Q: Which surface does this nanobody cover on its target, a glutaredoxin domain-containing protein from Chloroflexota?

Target: MTQPTSEIVMYTHPDCPFSAAAKMDYRRNKTPYTEIDLGQQPEKIPELTALTNGERITPVIVEGSQVTIGFKGQY

Starting nanobody: QVQLQESGGGLVQPGGSLRLSCAASGFTFDDYRMNWVRQAPGEGREWVSSINWNGKHTYYADSVKGRFTIARDNVKNTLYLLMDSLKSDDTAVYYCARSSGFSRYIPEDSGSWGQGTQVTVSS

Predicted structure:
């Protein structure tokens, strides 16, 4: 499945400092993204684990077909 | 209140085995990633092993791969570390630590850590 390359979705959790760091970096650089906060939307956790081979890791950043686990290698 | 209490440490000869346990209470155990971290005298803390909330993903430091096995029992709220082929370099206090179920980060506050159990490997 191919998604548009201009849309960025970030899966985050409030207990993850690396999710917080990623959001702060994107805000500083004015990079638009859609946040899926798994603390607010726990029903989306299966969506995350489908991207991570069953692991609960945040942040996960999706842009088109590219999935990045972590922020600057941290999760 | 979060409580983590390690047990099972002791004195063992090189090549020997020990099983560490960590009893957890005061939080929903199966929402969290659990970790073993050790500290030898005069050294900083060294991450040893981690296991995700449901036990299906396990991670090991290179220094312990093939010798140590991490496991969890989410019914008994207990974390384990089975240590085989022990060496003198494994001598340390071993701590049980919890981290968010969504991060490898282990908070440094005392509430995320147990008191530790001593493992001594000596001839």
């Amino acid at each position: 499945m191919t998604q548009p390359t201009s849309e960025i979705v970030m899966y985050t959790h409030p207990d993850c400092p690396f999710s917080a760091a990623a959001k702060m970096d994107y805000r500083r650089n004015k990079t638009p993204y859609t946040e899926i906060d798994l603390g607010q939307q726990p029903e989306k956790i299966p969506e995350l684990t489908a991207l991570t081979n069953g692991e609960r890791i945040t942040p996960v950043i999706v842009e088109g077909s590219q999935v990045t686990i972590g922020f600057k290698g941290q999760y | 209140q979060v409580q983590l209490q390690e047990s099972g440490g002791g004195l063992v000869q090189p090549g020997g085995s020990l099983r560490l346990s960590c009893a957890a209470s005061g939080f929903t155990f199966d929402d969290y990633r659990m970790n073993w971290v050790r500290q030898a005298p005069g050294e900083g803390r060294e991450w040893v092993s981690s296991i995700n909330w449901n036990g299906k993903h396990t991670y090991y430091a290179d220094s312990v791969k093939g010798r140590f096995t991490i496991a969890r029992d989410n019914v008994k709220n207990t974390l384990y570390l089975l240590m085989d082929s022990l060496k003198s370099d494994d001598t340390a206090v071993y701590y049980c630590a919890r981290s968010s179920g969504f991060s490898r980060y282990i908070p440094e506050d005392s509430g995320s850590w147990g008191q530790g159990t001593q493992v001594t490997v000596s001839s």

A: Mostly loops, with some helix. The binder's CDR3 sets F102 among target H13, L38, I45, L48, R56 and T58, and also reaches target D15 through F18 and Y75. Binder R33 in CDR1 and N52, W53, H57 and Y59 in CDR2 gather around target E55. Numbering is sequential along each chain, not an antibody scheme. All structures and binding outcomes here are computed predictions, not measurements.

Q: Each design builds on the incumbent, the best so far. Would F102Y with S103L outcompete the starting nanobody?

A: No, it is predicted to lose. Binder F102 has largely hydrophobic surroundings and S103 rests against target C16, but the variant cannot be placed reliably. An added hydroxyl or a bulkier leucine might crowd these sites.

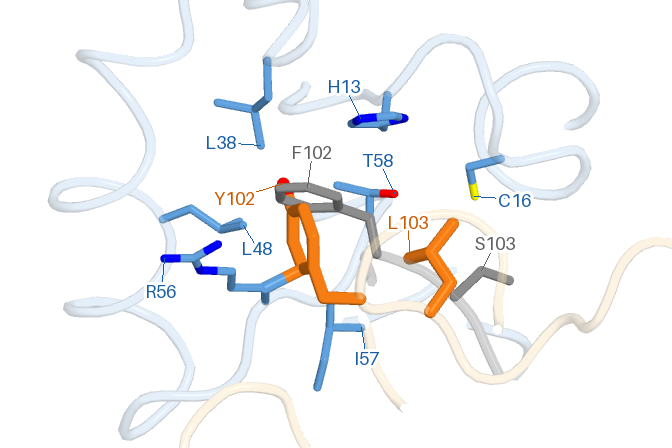
F102Y and S103L near target H13, C16, L38 and L48, with old side chains gray, new ones orange and target residues blue. Throughout, dashed lines are the polar contacts of just the one model drawn; some don't hold up in repeat predictions, and the text doesn't count them.

Q: Is Y105F beneficial, detrimental or neutral?

A: Neutral, by prediction, so the incumbent stays. Binder Y105 lies against target P17 and F18, while phenylalanine keeps only P17. The hydroxyl appears dispensable.

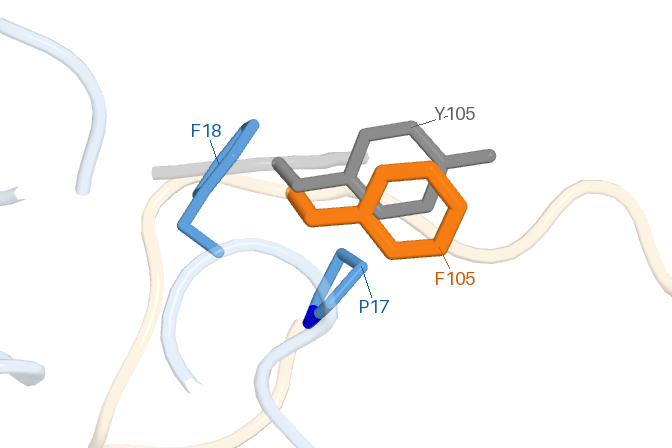
Y105F beside target P17 and F18.

Q: Rank G101W, in CDR3, against the incumbent: which binds more strongly?

A: Neither; they are predicted to be equivalent. Glycine only grazes target R56, whereas tryptophan leans on target H13 and D15. Binder W53 gains a hydrogen bond to the target G54 backbone, and binder N52 loses one to target E55. These changes may cancel, and the substitution is not kept.

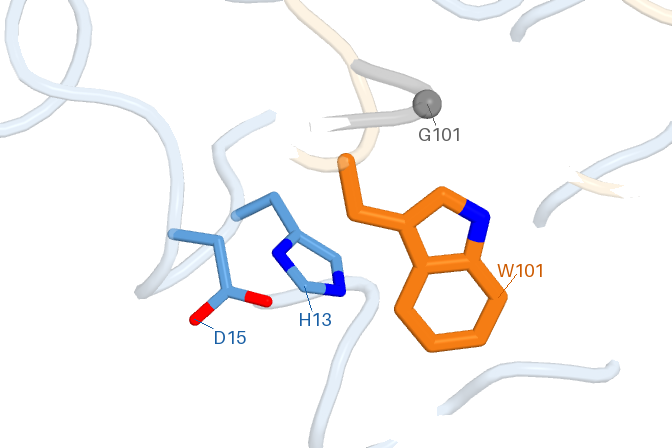
G101W beside target H13 and D15.

Q: Does W53Y with Y105G improve binding?

A: No, it is a predicted regression. Binder W53 covers target E55 and R56, and Y105 covers target P17 and F18. The variant has no dependable pose. Shrinking one ring and deleting the other probably costs packing, though their effects cannot be separated.

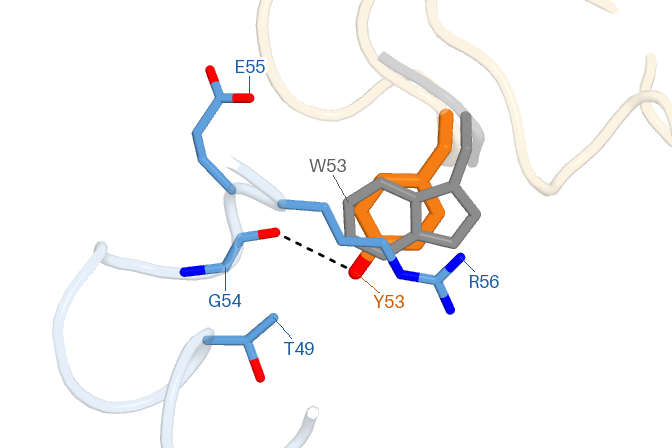
W53Y near target G54, E55 and R56.

Q: Is R33S with F102E predicted to strengthen or weaken binding?

A: To weaken it greatly, leaving the pose uncertain. Serine cannot reproduce the salt bridge from binder R33 to target E55, and glutamate would bring a charge beside target L38, I45 and L48. Either could be costly.

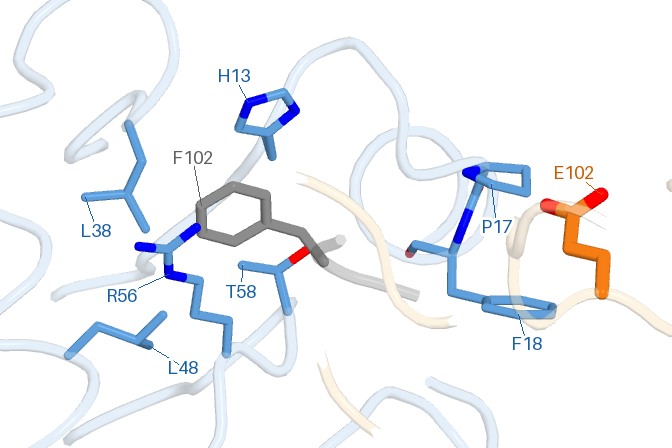
F102E laid onto the earlier design's pose, near target H13, L38, L48 and T58.

Q: How does H57N with S103Y fare?

A: Worse, as modelled. Binder H57 hydrogen-bonds to the target N53 backbone and touches target G54 and E55. Asparagine may fall short, or tyrosine may be too large beside target C16. Without a trustworthy pose, both are guesses.

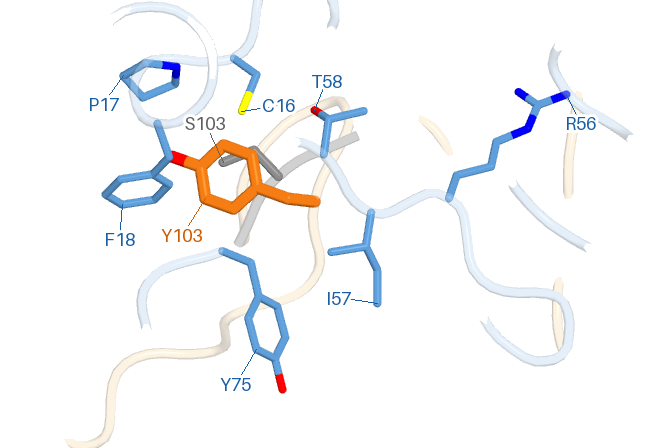
S103Y near target C16, P17, F18 and Y75.

Q: Would S100G with G101R outcompete the incumbent?

A: Yes, it is expected to, and it becomes the incumbent. Binder position 100 gives up steady contact with target D15, while the new arginine forms a salt bridge with that aspartate. Binder N52 loses its hydrogen bond to target E55. The charge pairing may help, as may moving the flexible glycine along the loop.

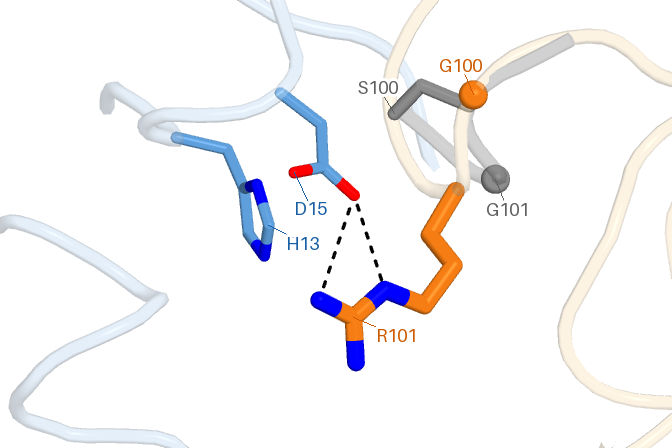
S100G and G101R beside target H13 and D15.

Q: Which label suits R101M: beneficial, detrimental or neutral?

A: Neutral in the predictions, so arginine stays. Methionine loses the salt bridge to target D15 and only brushes target R56. That suggests the bridge alone does not explain the preceding gain, and that a long uncharged side chain also serves.

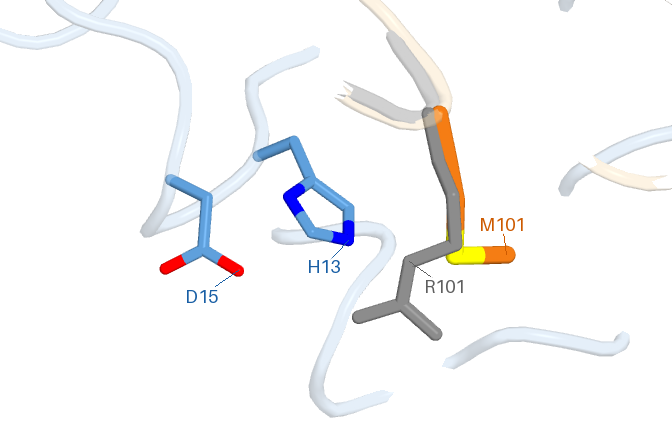
R101M beside target H13 and D15.

Q: Which binds more strongly, F102Y with S103G or the incumbent?

A: The incumbent, by prediction. Tyrosine keeps the ring's neighbours and the backbone pairing with target T58, but a further hydrogen bond to T58 disappears. Glycine leaves target C16, and binder R101 gains contact with target H13. The hydroxyl may suit this greasy site poorly, or the C16 contact may be missed.

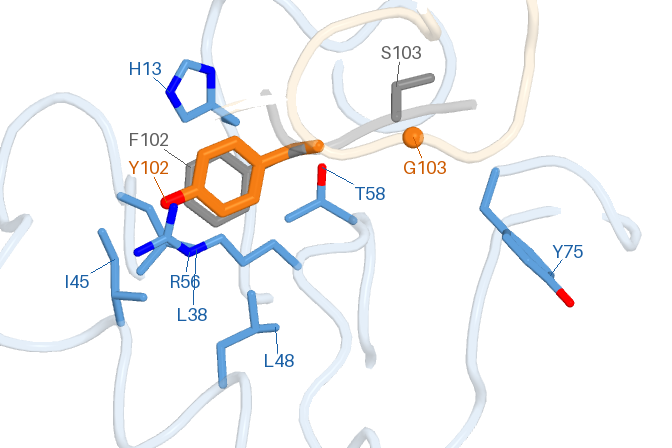
F102Y and S103G near target L38, I45, L48, T58 and Y75.

Q: Is F102H with Y105A an improvement?

A: No, a large computed regression, with no reliable placement. Histidine is smaller and more polar than the phenylalanine facing target L38, I45 and L48, while alanine offers no ring to target P17 and F18. Both plausibly sacrifice hydrophobic contact.

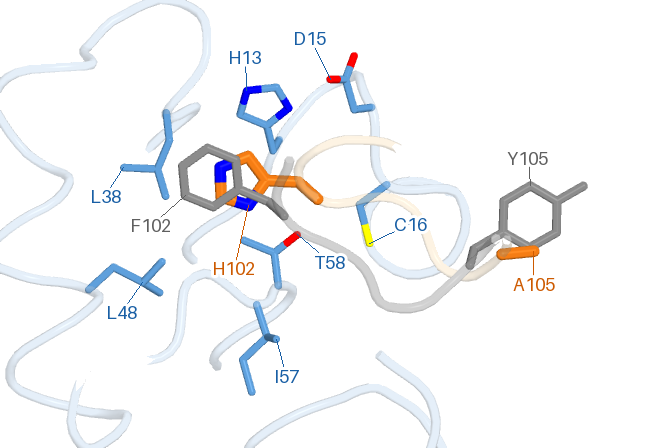
F102H and Y105A laid onto the earlier design's pose, near target H13, L38, L48 and T58.

Q: Should S103T strengthen or weaken binding?

A: It is predicted to strengthen it greatly, and is carried forward. Threonine sits against target C16, as serine does. Binder R101 adds contact with target H13 and a backbone hydrogen bond to target D15, and binder H57 gains contact with target G54, although binder D31 loses a salt bridge to target R56. Threonine's extra methyl may fill space, and its branching may steady the loop.

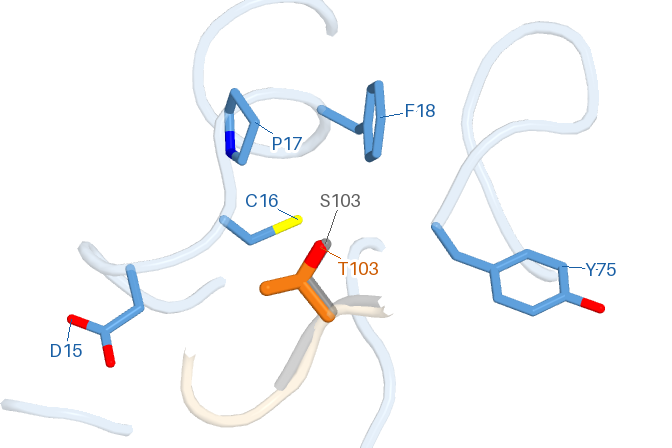
S103T near target D15, C16, P17 and F18.

Q: How does N52K with W53Y fare against this incumbent?

A: Far worse, as computed. Lysine presses on target E55, which asparagine hardly reaches. Tyrosine leaves E55 but hydrogen-bonds to the target R56 backbone. Binder H57 loses its hold on target N53, G54 and E55, suggesting that CDR2 is displaced despite lysine's complementary charge.

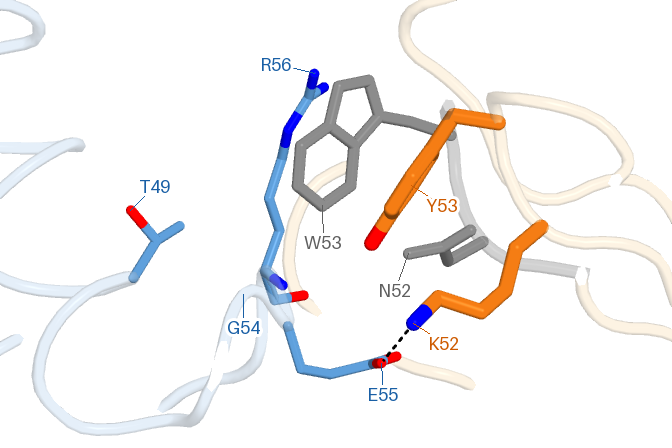
N52K and W53Y near target G54, E55 and R56.

Q: Would N52H alone outcompete the incumbent?

A: No, it is predicted to lose badly. Histidine meets target E55, but binder R33 loses its salt bridge there. Binder H57 also loses contact with target G54, and binder R101 its packing against target D15. The larger residue seems to disturb its neighbours.

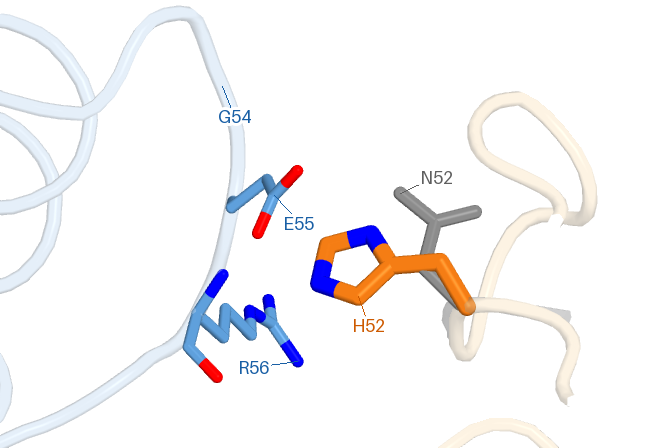
N52H near target G54, E55 and R56.

Q: Is G100S with R101P beneficial, detrimental or neutral?

A: Detrimental, by prediction. Serine touches and hydrogen-bonds to target D15, but proline gives up arginine's contacts with target H13 and D15. Proline has neither a charge nor a backbone NH, and it may also bend the loop unfavorably.

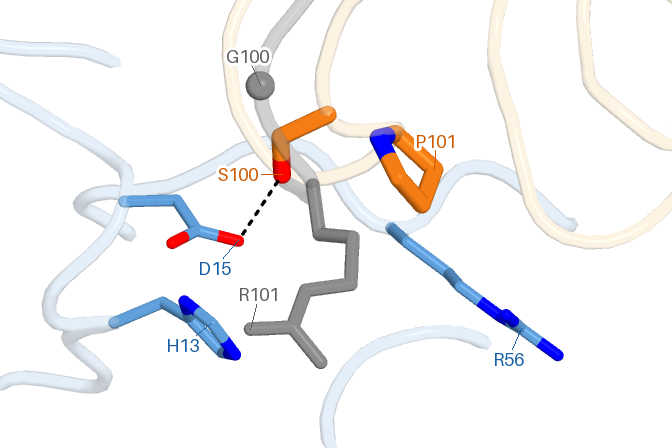
G100S and R101P near target H13, D15 and R56.

Q: How does R101P with T103S rank against the incumbent?

A: The incumbent is predicted to bind far more strongly. Proline keeps contact with target H13 but loses D15, and serine still touches target C16. The size of the drop fits the earlier preference for threonine, though proline may contribute.

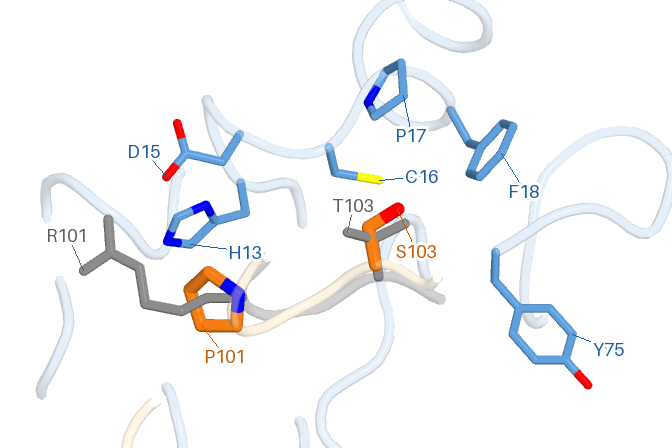
R101P and T103S near target H13, D15 and C16.

Q: Does H57R with G100S improve binding?

A: Yes, it is a predicted improvement, and both substitutions are kept. Arginine retains the hydrogen bond to the target N53 backbone and adds one to its side chain, still touching target E55 but no longer G54. Serine settles against target D15, while binder R101 loses its backbone hydrogen bond there. Arginine's reach and charge may suit this acidic edge, but neither substitution is tested alone.

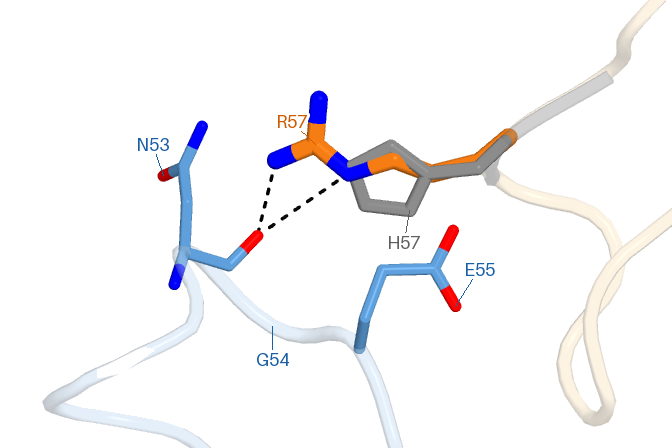
H57R beside target N53, G54 and E55.

Q: Is R33K expected to strengthen or weaken binding?

A: It is expected to weaken it sharply. Lysine hydrogen-bonds to the target R56 backbone instead of forming the salt bridge with target E55. Charge alone seems insufficient; the pairing probably needs arginine's length and flat guanidinium group.

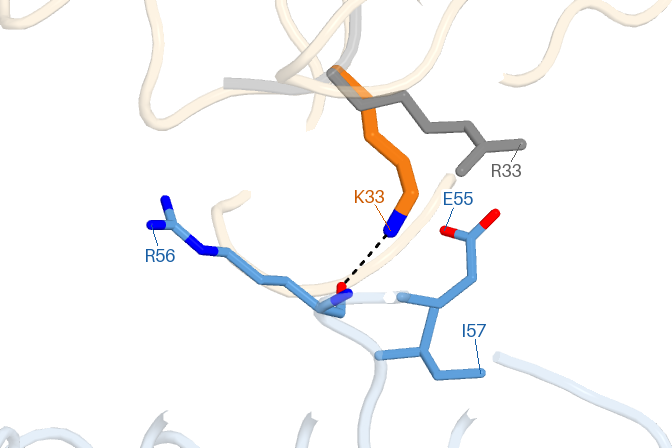
R33K near target E55, R56 and I57.

Q: Briefly, how does N52Y fare?

A: Far worse in the predictions. Asparagine only skims target G54 and E55, and the tyrosine variant has no settled pose. As with histidine and lysine, extra bulk is a likely problem.

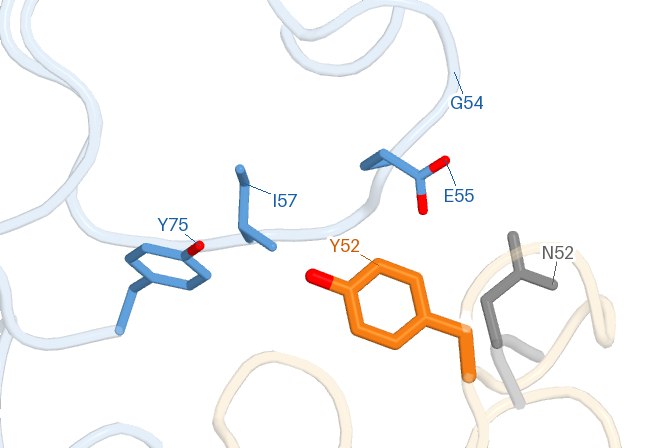
N52Y near target G54, E55, I57 and Y75.

Q: Which design is best overall?

A: The incumbent carrying H57R, G101R and S103T, with position 100 back at its original serine. It is predicted to bind far better than the start, and its interface is modelled with confidence.

Final nanobody: QVQLQESGGGLVQPGGSLRLSCAASGFTFDDYRMNWVRQAPGEGREWVSSINWNGKRTYYADSVKGRFTIARDNVKNTLYLLMDSLKSDDTAVYYCARSSRFTRYIPEDSGSWGQGTQVTVSS

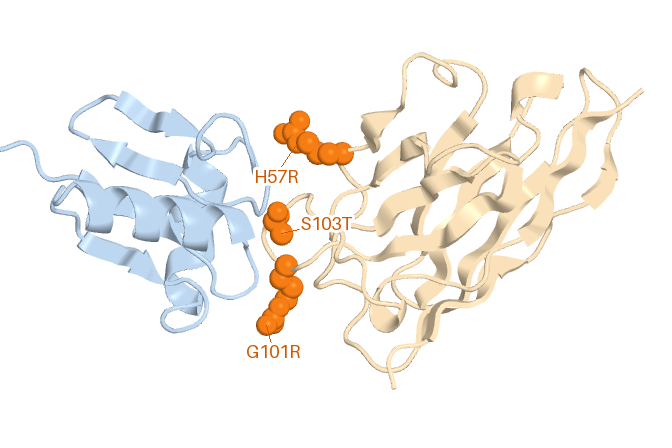
The whole final complex, with the target pale blue, the binder pale orange and side chains that differ from the start as orange spheres.

Q: What does this target want from a binder?

A: In CDR3, the predictions favor phenylalanine at 102 against target L38, I45 and L48, with its backbone paired to target T58. Every replacement loses, though always alongside another substitution. Threonine at 103, against target C16, gives the clearest single gain. Binder R101 pairs with target D15, although methionine does about as well where tried. Binder R104, never varied, pairs its backbone with target Y75, and either tyrosine or phenylalanine at 105 covers target P17.

Around target E55, the predictions favor binder R33 for the salt bridge and a small residue, asparagine, at 52. The best design also keeps W53 against target R56 and Y59 bonded to target E55, with R57 reaching target N53.

They disfavor bulk at binder 52 and lysine at 33. On the weaker evidence of paired substitutions, they also disfavor tyrosine at 53, proline at 101, polar groups at 102, glycine or large residues at 103, and removing the ring at 105.